# Reading the interface of a minibinder for centromere protein X

The target was centromere protein X from Lophotrochozoa: MKVETVKKLVQENLKDDKSKITADAVLLITEVLNVFVAEAACRSAKQADRDSSPVVTREQFEKILPQLVSFGFLTVNDASQEMDPKPRHN

The starting binder had 74 residues: MSISEKFESAVEDVLKEYKKNKGDDKSDKEAFKELVSAIVKVRVQVVRKALDKIGEDEPLTAEELIEILKEAFS

Predicted starting complex, target first:
């Protein structure tokens, strides 16, 4: 996973174009995205088991997409053991 | 350390660096929300690129899916 590409993608999605992201911060985000990619594969395999499918196809990956793109994915909301209480959303 | 704890720790460290450039006008909660939103948007982009590369009926190993997802960062 290329750190330069991660930096570019994150910077494109920040509201303030003058914000700087340090090299150390980019390395940490890269680690988070590596974990995200591994978890996506793991959850796709678990979805195949739930579907009684012997294989993972696009179907399984598509079924887990709402989990992968949610605001709370891989956050305290998944663990429910973290510092902040989870707020209710409208 | 769990995956959730690694993610939160990394986001807190990035938030610290981000706030050095923002001054004191923005609350910690708002700065955190902006950063997490940017990372979520990156994840959406990664998923969309992967969908364009995955054949409908093609069996995928975990390693193949990881490599397709990582192509967004190539």
């Amino acid at each position: 996973m290329k750190v330069e590409t991660v930096k570019k993608l994150v910077q494109e999605n920040l509201k303030d174009d003058k914000s700087k992201i340090t090299a150390d911060a980019v390395l940490l985000i890269t680690e988070v995205l590596n974990v995200f990619v591994a978890e996506a594969a793991c959850r796709s395999a678990k979805q195949a088991d739930r579907d009684s499918s012997p294989v993972v196809t696009r179907e399984q990956f598509e079924k887990i997409l709402p989990q992968l793109v949610s605001f709370g994915f891989l956050t305290v909301n998944d663990a429910s053991q973290e510092m902040d209480p989870k707020p209710r959303h409208n | 350390m769990s995956i959730s704890e690694k993610f939160e720790s990394a986001v807190e460290d990035v938030l610290k660096e981000y706030k050095k450039n923002k001054g004191d006008d923005k609350s910690d909660k708002e700065a955190f929300k902006e950063l997490v939103s940017a990372i979520v948007k990156v994840r959406v982009q990664v998923v969309r690129k992967a969908l364009d590369k995955i054949g409908e009926d093609e069996p995928l190993t975990a390693e193949e899916l990881i490599e397709i997802l990582k192509e967004a960062f190539s």

The site combined a largely hydrophobic helical surface, including the target's Leu9, Leu33, Phe36, Val37 and Phe61, with loops around its Lys20, Val56 and Phe73. The binder laid three helices against it. Every structure and binding effect we will discuss was computed, and none was measured at the bench. Each mutant was made from the running best and compared with it, beginning with the starting binder.

## 1. Y18R and L51Y

Relative to the running best, Y18R with L51Y made a poorer predicted binder. Binder Arg18 found a hydrogen bond to target Ser19. Binder Tyr51 kept the leucine's contacts with target Arg58, Phe61 and Leu65 and added a hydrogen bond to target Glu62. Elsewhere, though, binder Arg43 lost its bond to the backbone of target Ser70, and the first helix lost some packing. Those losses may have outweighed the gains.

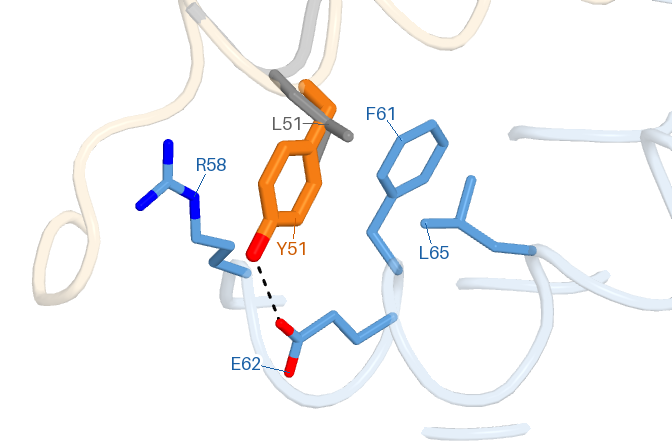
L51Y beside target Arg58, Phe61, Glu62 and Leu65, with the old side chain gray, the new one orange and target residues blue. Here and below, any dashes link polar atoms that lie close in one sampled model; only those that persist from model to model count as bonds in the text.

## 2. P59E and F73N

For P59E with F73N, the binding outlook was likely neutral, and the running best stayed. Binder Glu59 rested against target Val55, as the proline had. Binder Phe73 had touched target Met1, Val6, Leu9 and Leu33, with backbone bonds to target Lys2 and Thr5; the asparagine kept only Leu9. New packing elsewhere, including binder Val46 on target Met1, may have compensated.

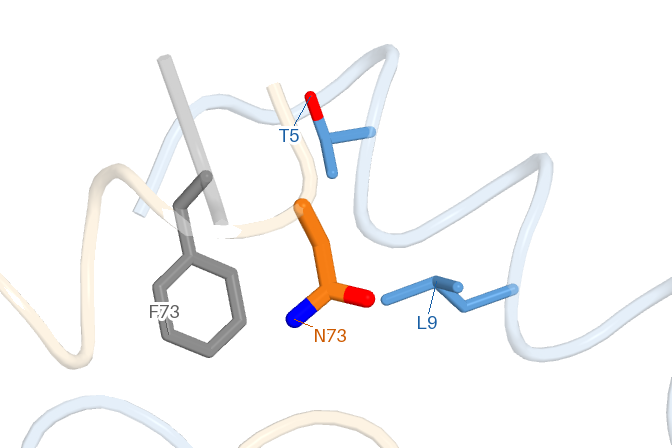
F73N near target Thr5 and Leu9, with the old binder laid onto the new pose.

## 3. E8K

Here's the takeaway for E8K: predicted binding deteriorated. In the binder's first helix, Glu8 had leaned on target Val76 and hydrogen-bonded to its backbone. Lysine made no lasting contact. A carboxylate can accept a bond from a backbone NH and lysine cannot, which plausibly explains the loss.

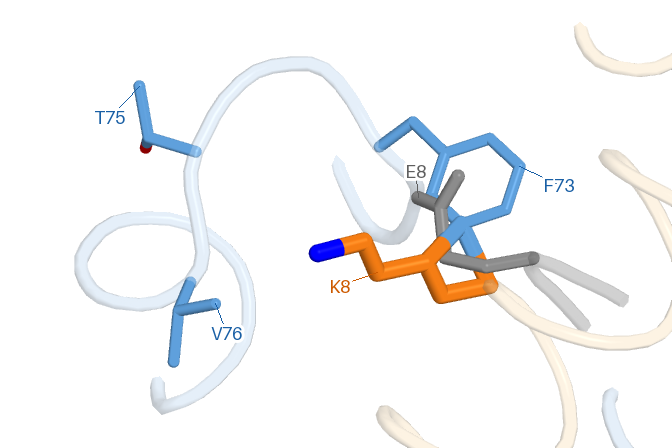
E8K beside target Phe73, Thr75 and Val76.

## 4. R43L and L60E

Together, R43L and L60E gave a poorer binder in the prediction, and the pose moved. Arg43, in the binder's second helix, had packed against target Phe36 and Phe73 while bonding to the backbone of target Ser70 and Phe73. Leucine still packed there but could not make those bonds. In a binder loop, Glu60 lost Leu60's backbone pairing with target Val56. Either loss could have mattered.

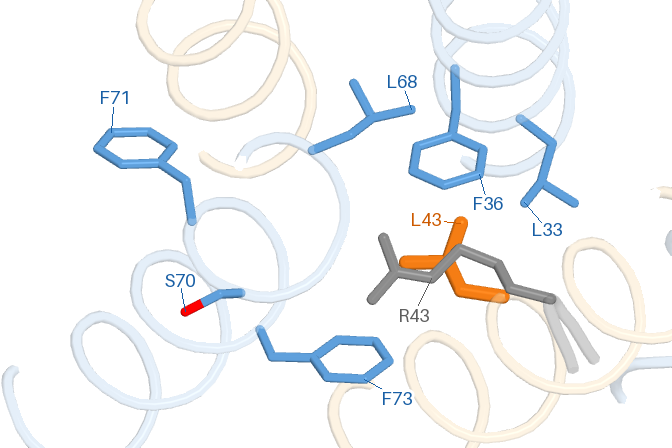
R43L among target Leu33, Phe36, Leu68, Ser70, Phe71 and Phe73.

## 5. R43S

With R43S alone, the binding outlook was strongly negative. No reliable pose emerged, so there were no new contacts to read. Serine is probably too short both to cover the target's aromatic rings and to reach its loop backbone, as the binder's arginine had done.

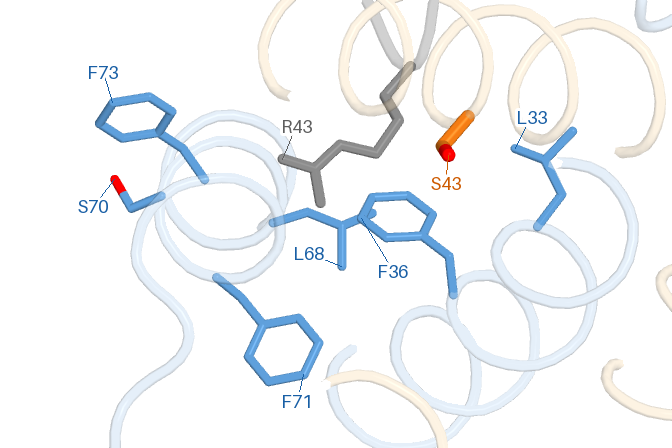
R43S with target Phe36, Ser70, Phe73 and their neighbours.

## 6. V14N and R43Y

The takeaway for V14N with R43Y was that predicted binding deteriorated sharply. Again the complex could not be placed with confidence. Binder Val14 had sat against target Ala25 and Ile29, an awkward setting for a polar amide. Tyrosine at binder position 43 offered bulk without arginine's flexible, bond-donating tip. That fits the other replacements there, although this pair could not separate the causes.

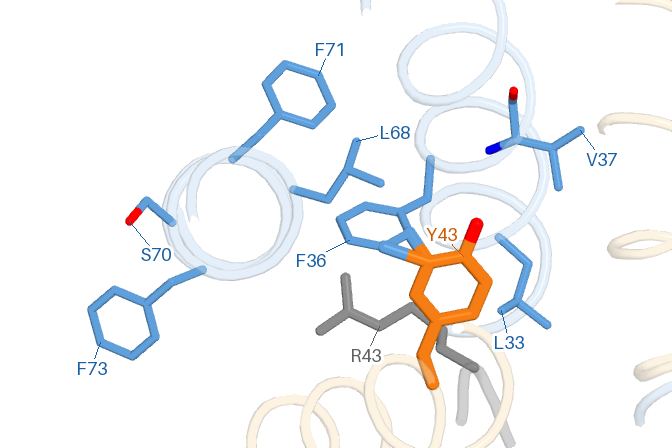
R43Y near target Leu33, Phe36, Val37, Ser70 and Phe73.

## 7. A72L

Compared with the running best, A72L made a far poorer predicted binder, with no dependable pose. Ala72, near the binder's C-terminus, had only grazed target Thr5 and Leu9, so its contacts do not explain the result. Leucine may have disturbed the binder's own packing.

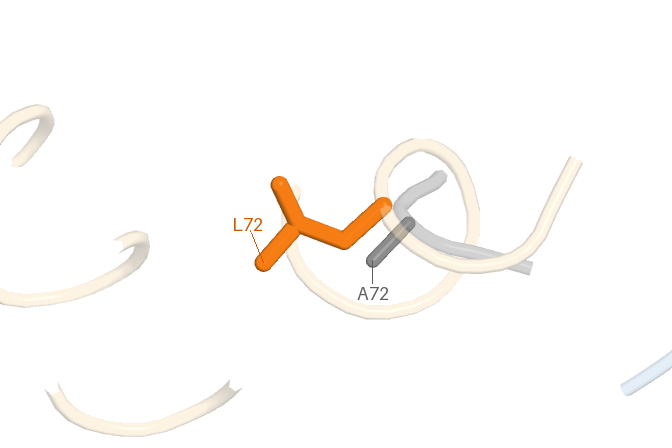
A72L, with no target residue close enough to be drawn.

## 8. L65H

The binding outlook for L65H was strongly negative. Leu65, in the binder's third helix, had nestled against target Ala41 and Phe61, and the histidine mutant yielded no trustworthy complex. A flat, polar ring was probably a poor match for that nonpolar patch.

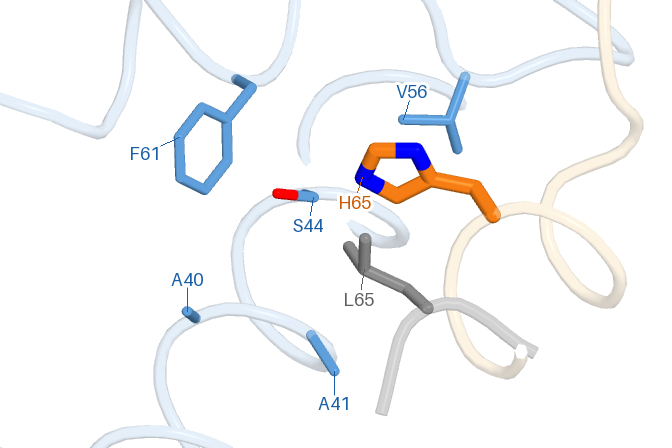
L65H beside target Ala40, Ala41, Ser44, Val56 and Phe61.

## 9. V46L and F73W

Here's the takeaway for V46L with F73W: modelled binding deteriorated. Binder Leu46 reached target Phe36, which the valine had only brushed. Binder Trp73 lay against target Thr5 and Leu9 but gave up the phenylalanine's other contacts. The mutant with asparagine there had shed these too at no predicted cost, so their loss alone is an unconvincing explanation. Added bulk at either position may have contributed.

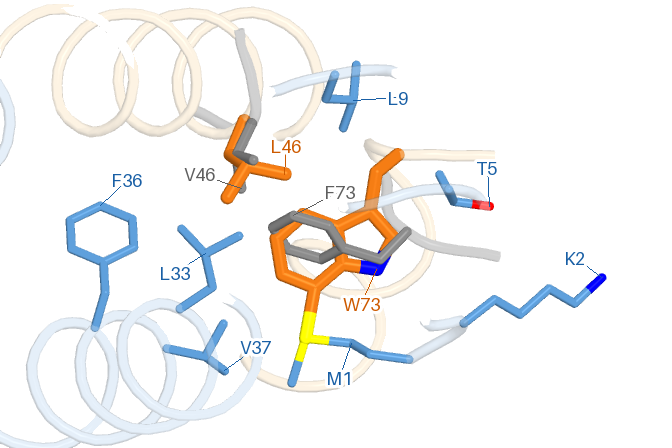
V46L and F73W near target Met1, Thr5, Leu9, Leu33 and Phe36.

## 10. K33L and L60I

Relative to the running best, K33L with L60I was predicted to bind far more poorly. Its pose was unresolved. Binder Lys33 had made no stable target contact, while binder Leu60 had paired with the backbone of target Val56. Isoleucine might have distorted that loop, or leucine at position 33 might have unsettled the binder. We cannot tell which.

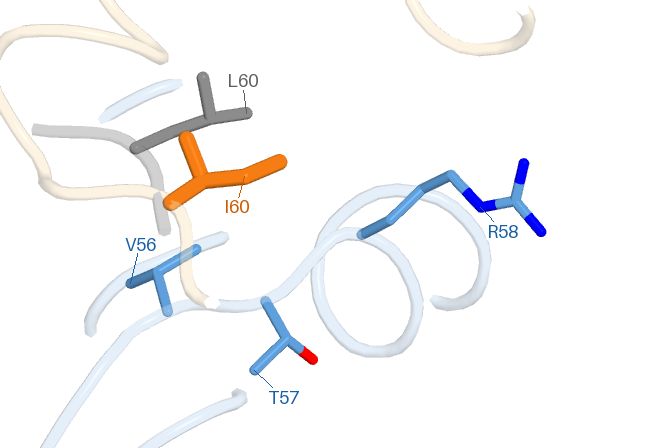
L60I beside target Val56, Thr57 and Arg58.

## 11. F32R

For F32R, the binding outlook was likely positive, and this mutant became the running best. Neither residue at this position in the binder's second helix held a steady target contact, and binder Arg43 and Ile54 even lost hydrogen bonds to the target. The contacts therefore leave the gain unexplained. Perhaps a charged side chain suited the spot better than an aromatic one. All later mutants carried Arg32.

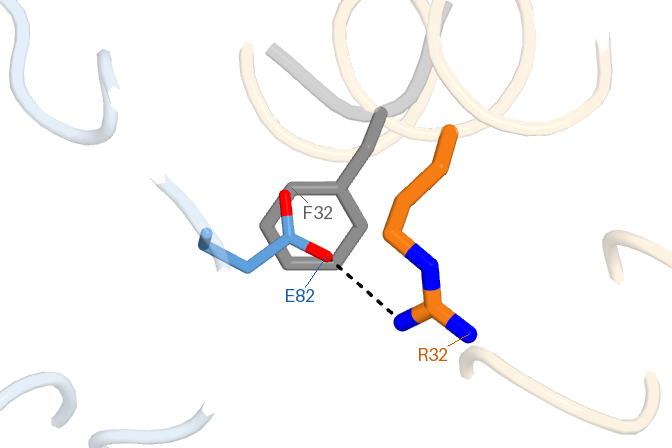
F32R with target Glu82.

## 12. I66W

The takeaway for I66W was a steep fall in predicted binding. In the binder's third helix, Ile66 had packed against target Val37 and Ala41, and tryptophan kept only Val37. Binder Lys70 also came off that valine. The large indole probably fitted badly against the target helix and displaced its neighbours.

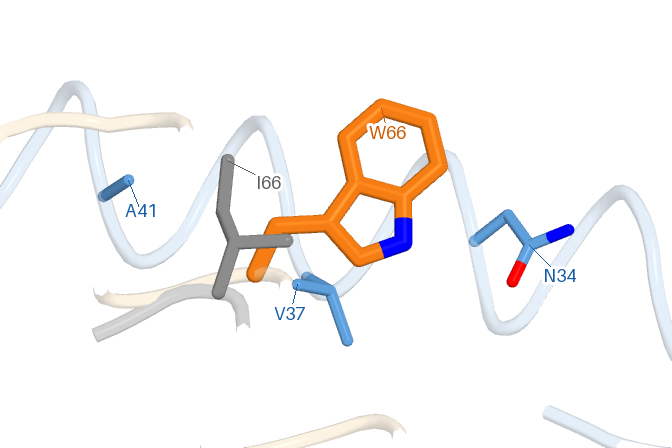
I66W beside target Asn34, Val37 and Ala41.

## 13. E58Y

E58Y made a poorer predicted binder than the running best. Glutamate and tyrosine in this binder loop both merely skimmed target Val56 and Thr57. Packing shifted elsewhere, with binder Val47 gaining target Phe36 and binder Ala50 losing target Phe61, but the contacts offered no clear cause.

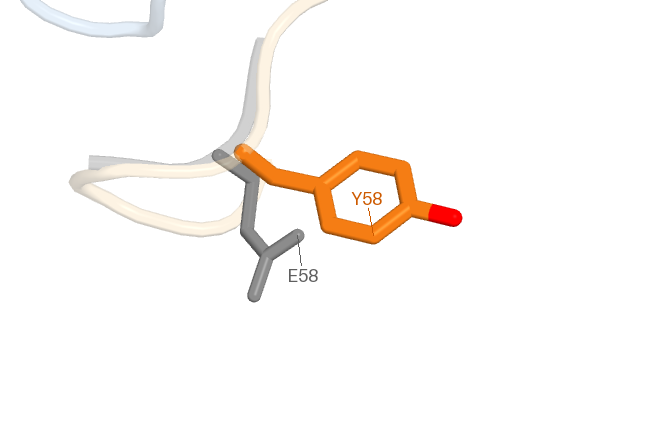
E58Y, with no target residue near enough to appear.

## 14. V44L and A72G

With V44L and A72G, the binding outlook was likely negative. Binder Leu44 met target Val69 just as valine had, and binder Gly72 stayed at the fringe of the interface. However, binder Val42 lost its hold on target Leu33. The larger leucine may have nudged the second helix, or glycine may have loosened the binder's end.

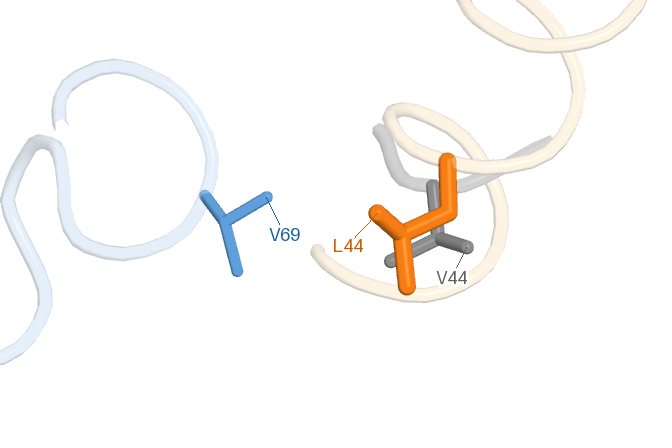
V44L against target Val69.

## 15. E34K

Here's the takeaway for E34K: computed binding deteriorated. Binder Glu34 had sat near the like charge of target Asp16, so reversing it might look attractive. Yet the lysine formed no salt bridge and only brushed target Leu14. That target loop also carries Lys15, Lys18 and Lys20, so it may not welcome more positive charge.

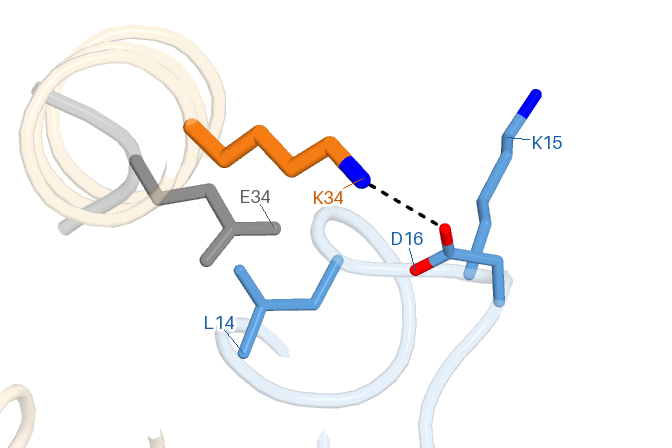
E34K near target Leu14, Lys15 and Asp16.

## 16. V42L

Relative to the running best, V42L made a far poorer predicted binder. Val42, in the binder's second helix, had fitted among target Leu9, Val10 and Leu33. Leucine lost Val10, and binder Phe73 lost its backbone pairing with target Lys2. Both side chains are hydrophobic, so shape was the likely problem: even one extra carbon seemed too much.

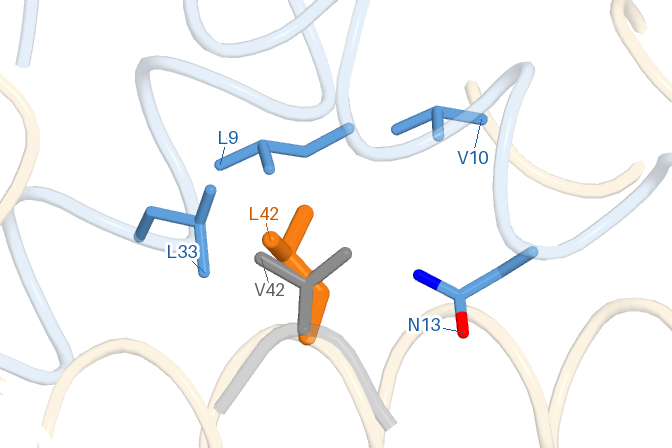
V42L among target Leu9, Val10, Asn13 and Leu33.

## 17. I54Y

The binding outlook for I54Y was strongly negative. Ile54, in a binder loop, had rested on target Arg58 and Phe61, and with tyrosine no credible pose was found. The longer, rigid ring may not have fitted where the compact isoleucine did.

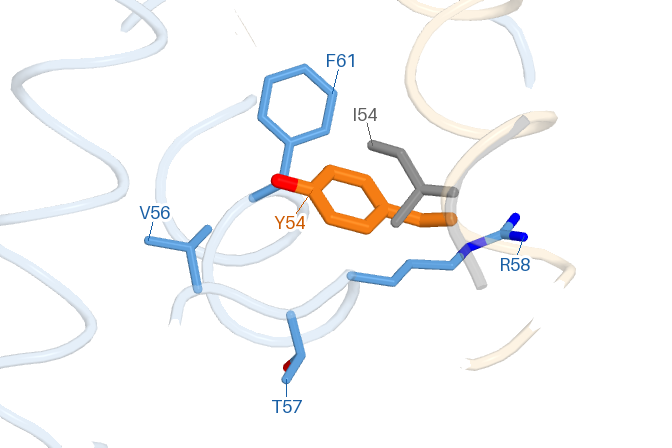
I54Y beside target Val56, Thr57, Arg58 and Phe61.

## 18. V14F and I66E

The takeaway for V14F with I66E was that predicted binding improved greatly, making this mutant the running best. By then, binder Val14 was only grazing target Ala25. Phenylalanine reached target Leu14, Ser19 and Lys20, and binder Glu34 gained a hydrogen bond to that serine. Binder Glu66 packed on target Val37 and Ala38, where isoleucine had met Val37 and Ala41.

The new ring plausibly steadied the target loop, while glutamate, slimmer and more flexible than tryptophan, could lie along the helix. Neither edit was tested alone, so the credit belongs to the pair.

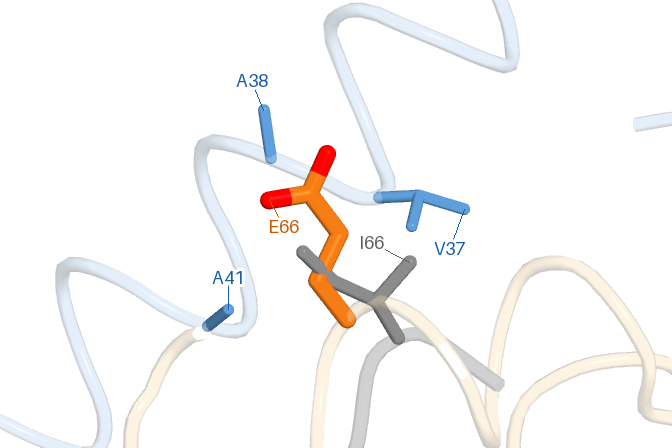
I66E beside target Val37, Ala38 and Ala41.

## What this target wants

The best design overall carried V14F, F32R and I66E: MSISEKFESAVEDFLKEYKKNKGDDKSDKEARKELVSAIVKVRVQVVRKALDKIGEDEPLTAEELEEILKEAFS

Its interface was modelled with confidence, and it was predicted to bind far better than the start. In this complex, binder Arg32 also formed a hydrogen bond with target Gln81.

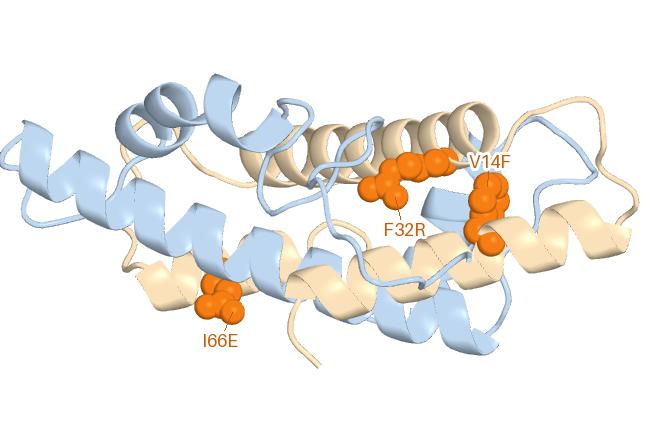
The final complex, with the target pale blue, the binder pale orange and side chains that differ from the start as orange spheres.

The predictions favored a closely fitted aliphatic core on the binder: Val42 against target Leu9, Val10 and Leu33, Ile54 against target Arg58 and Phe61, and Leu65 against target Ala41 and Phe61. They favored binder Arg43, which combined packing on target Phe36 and Phe73 with bonding to the loop backbone. They also preferred glutamate to lysine at binder positions 8 and 34, and arginine to phenylalanine at 32. An aromatic ring at binder position 14, reaching the loop around target Ser19, was favored in combination with glutamate at 66.

The predictions argued against extra bulk at binder positions 42, 54 and 72, tryptophan at 66, tyrosine at 58, histidine at 65 and replacing Arg43. Binder Leu60 also looked worth keeping, though it was changed only in pairs. Above all, they favored side chains that matched the local shape, since greater size or hydrophobicity alone did not bring better predicted binding.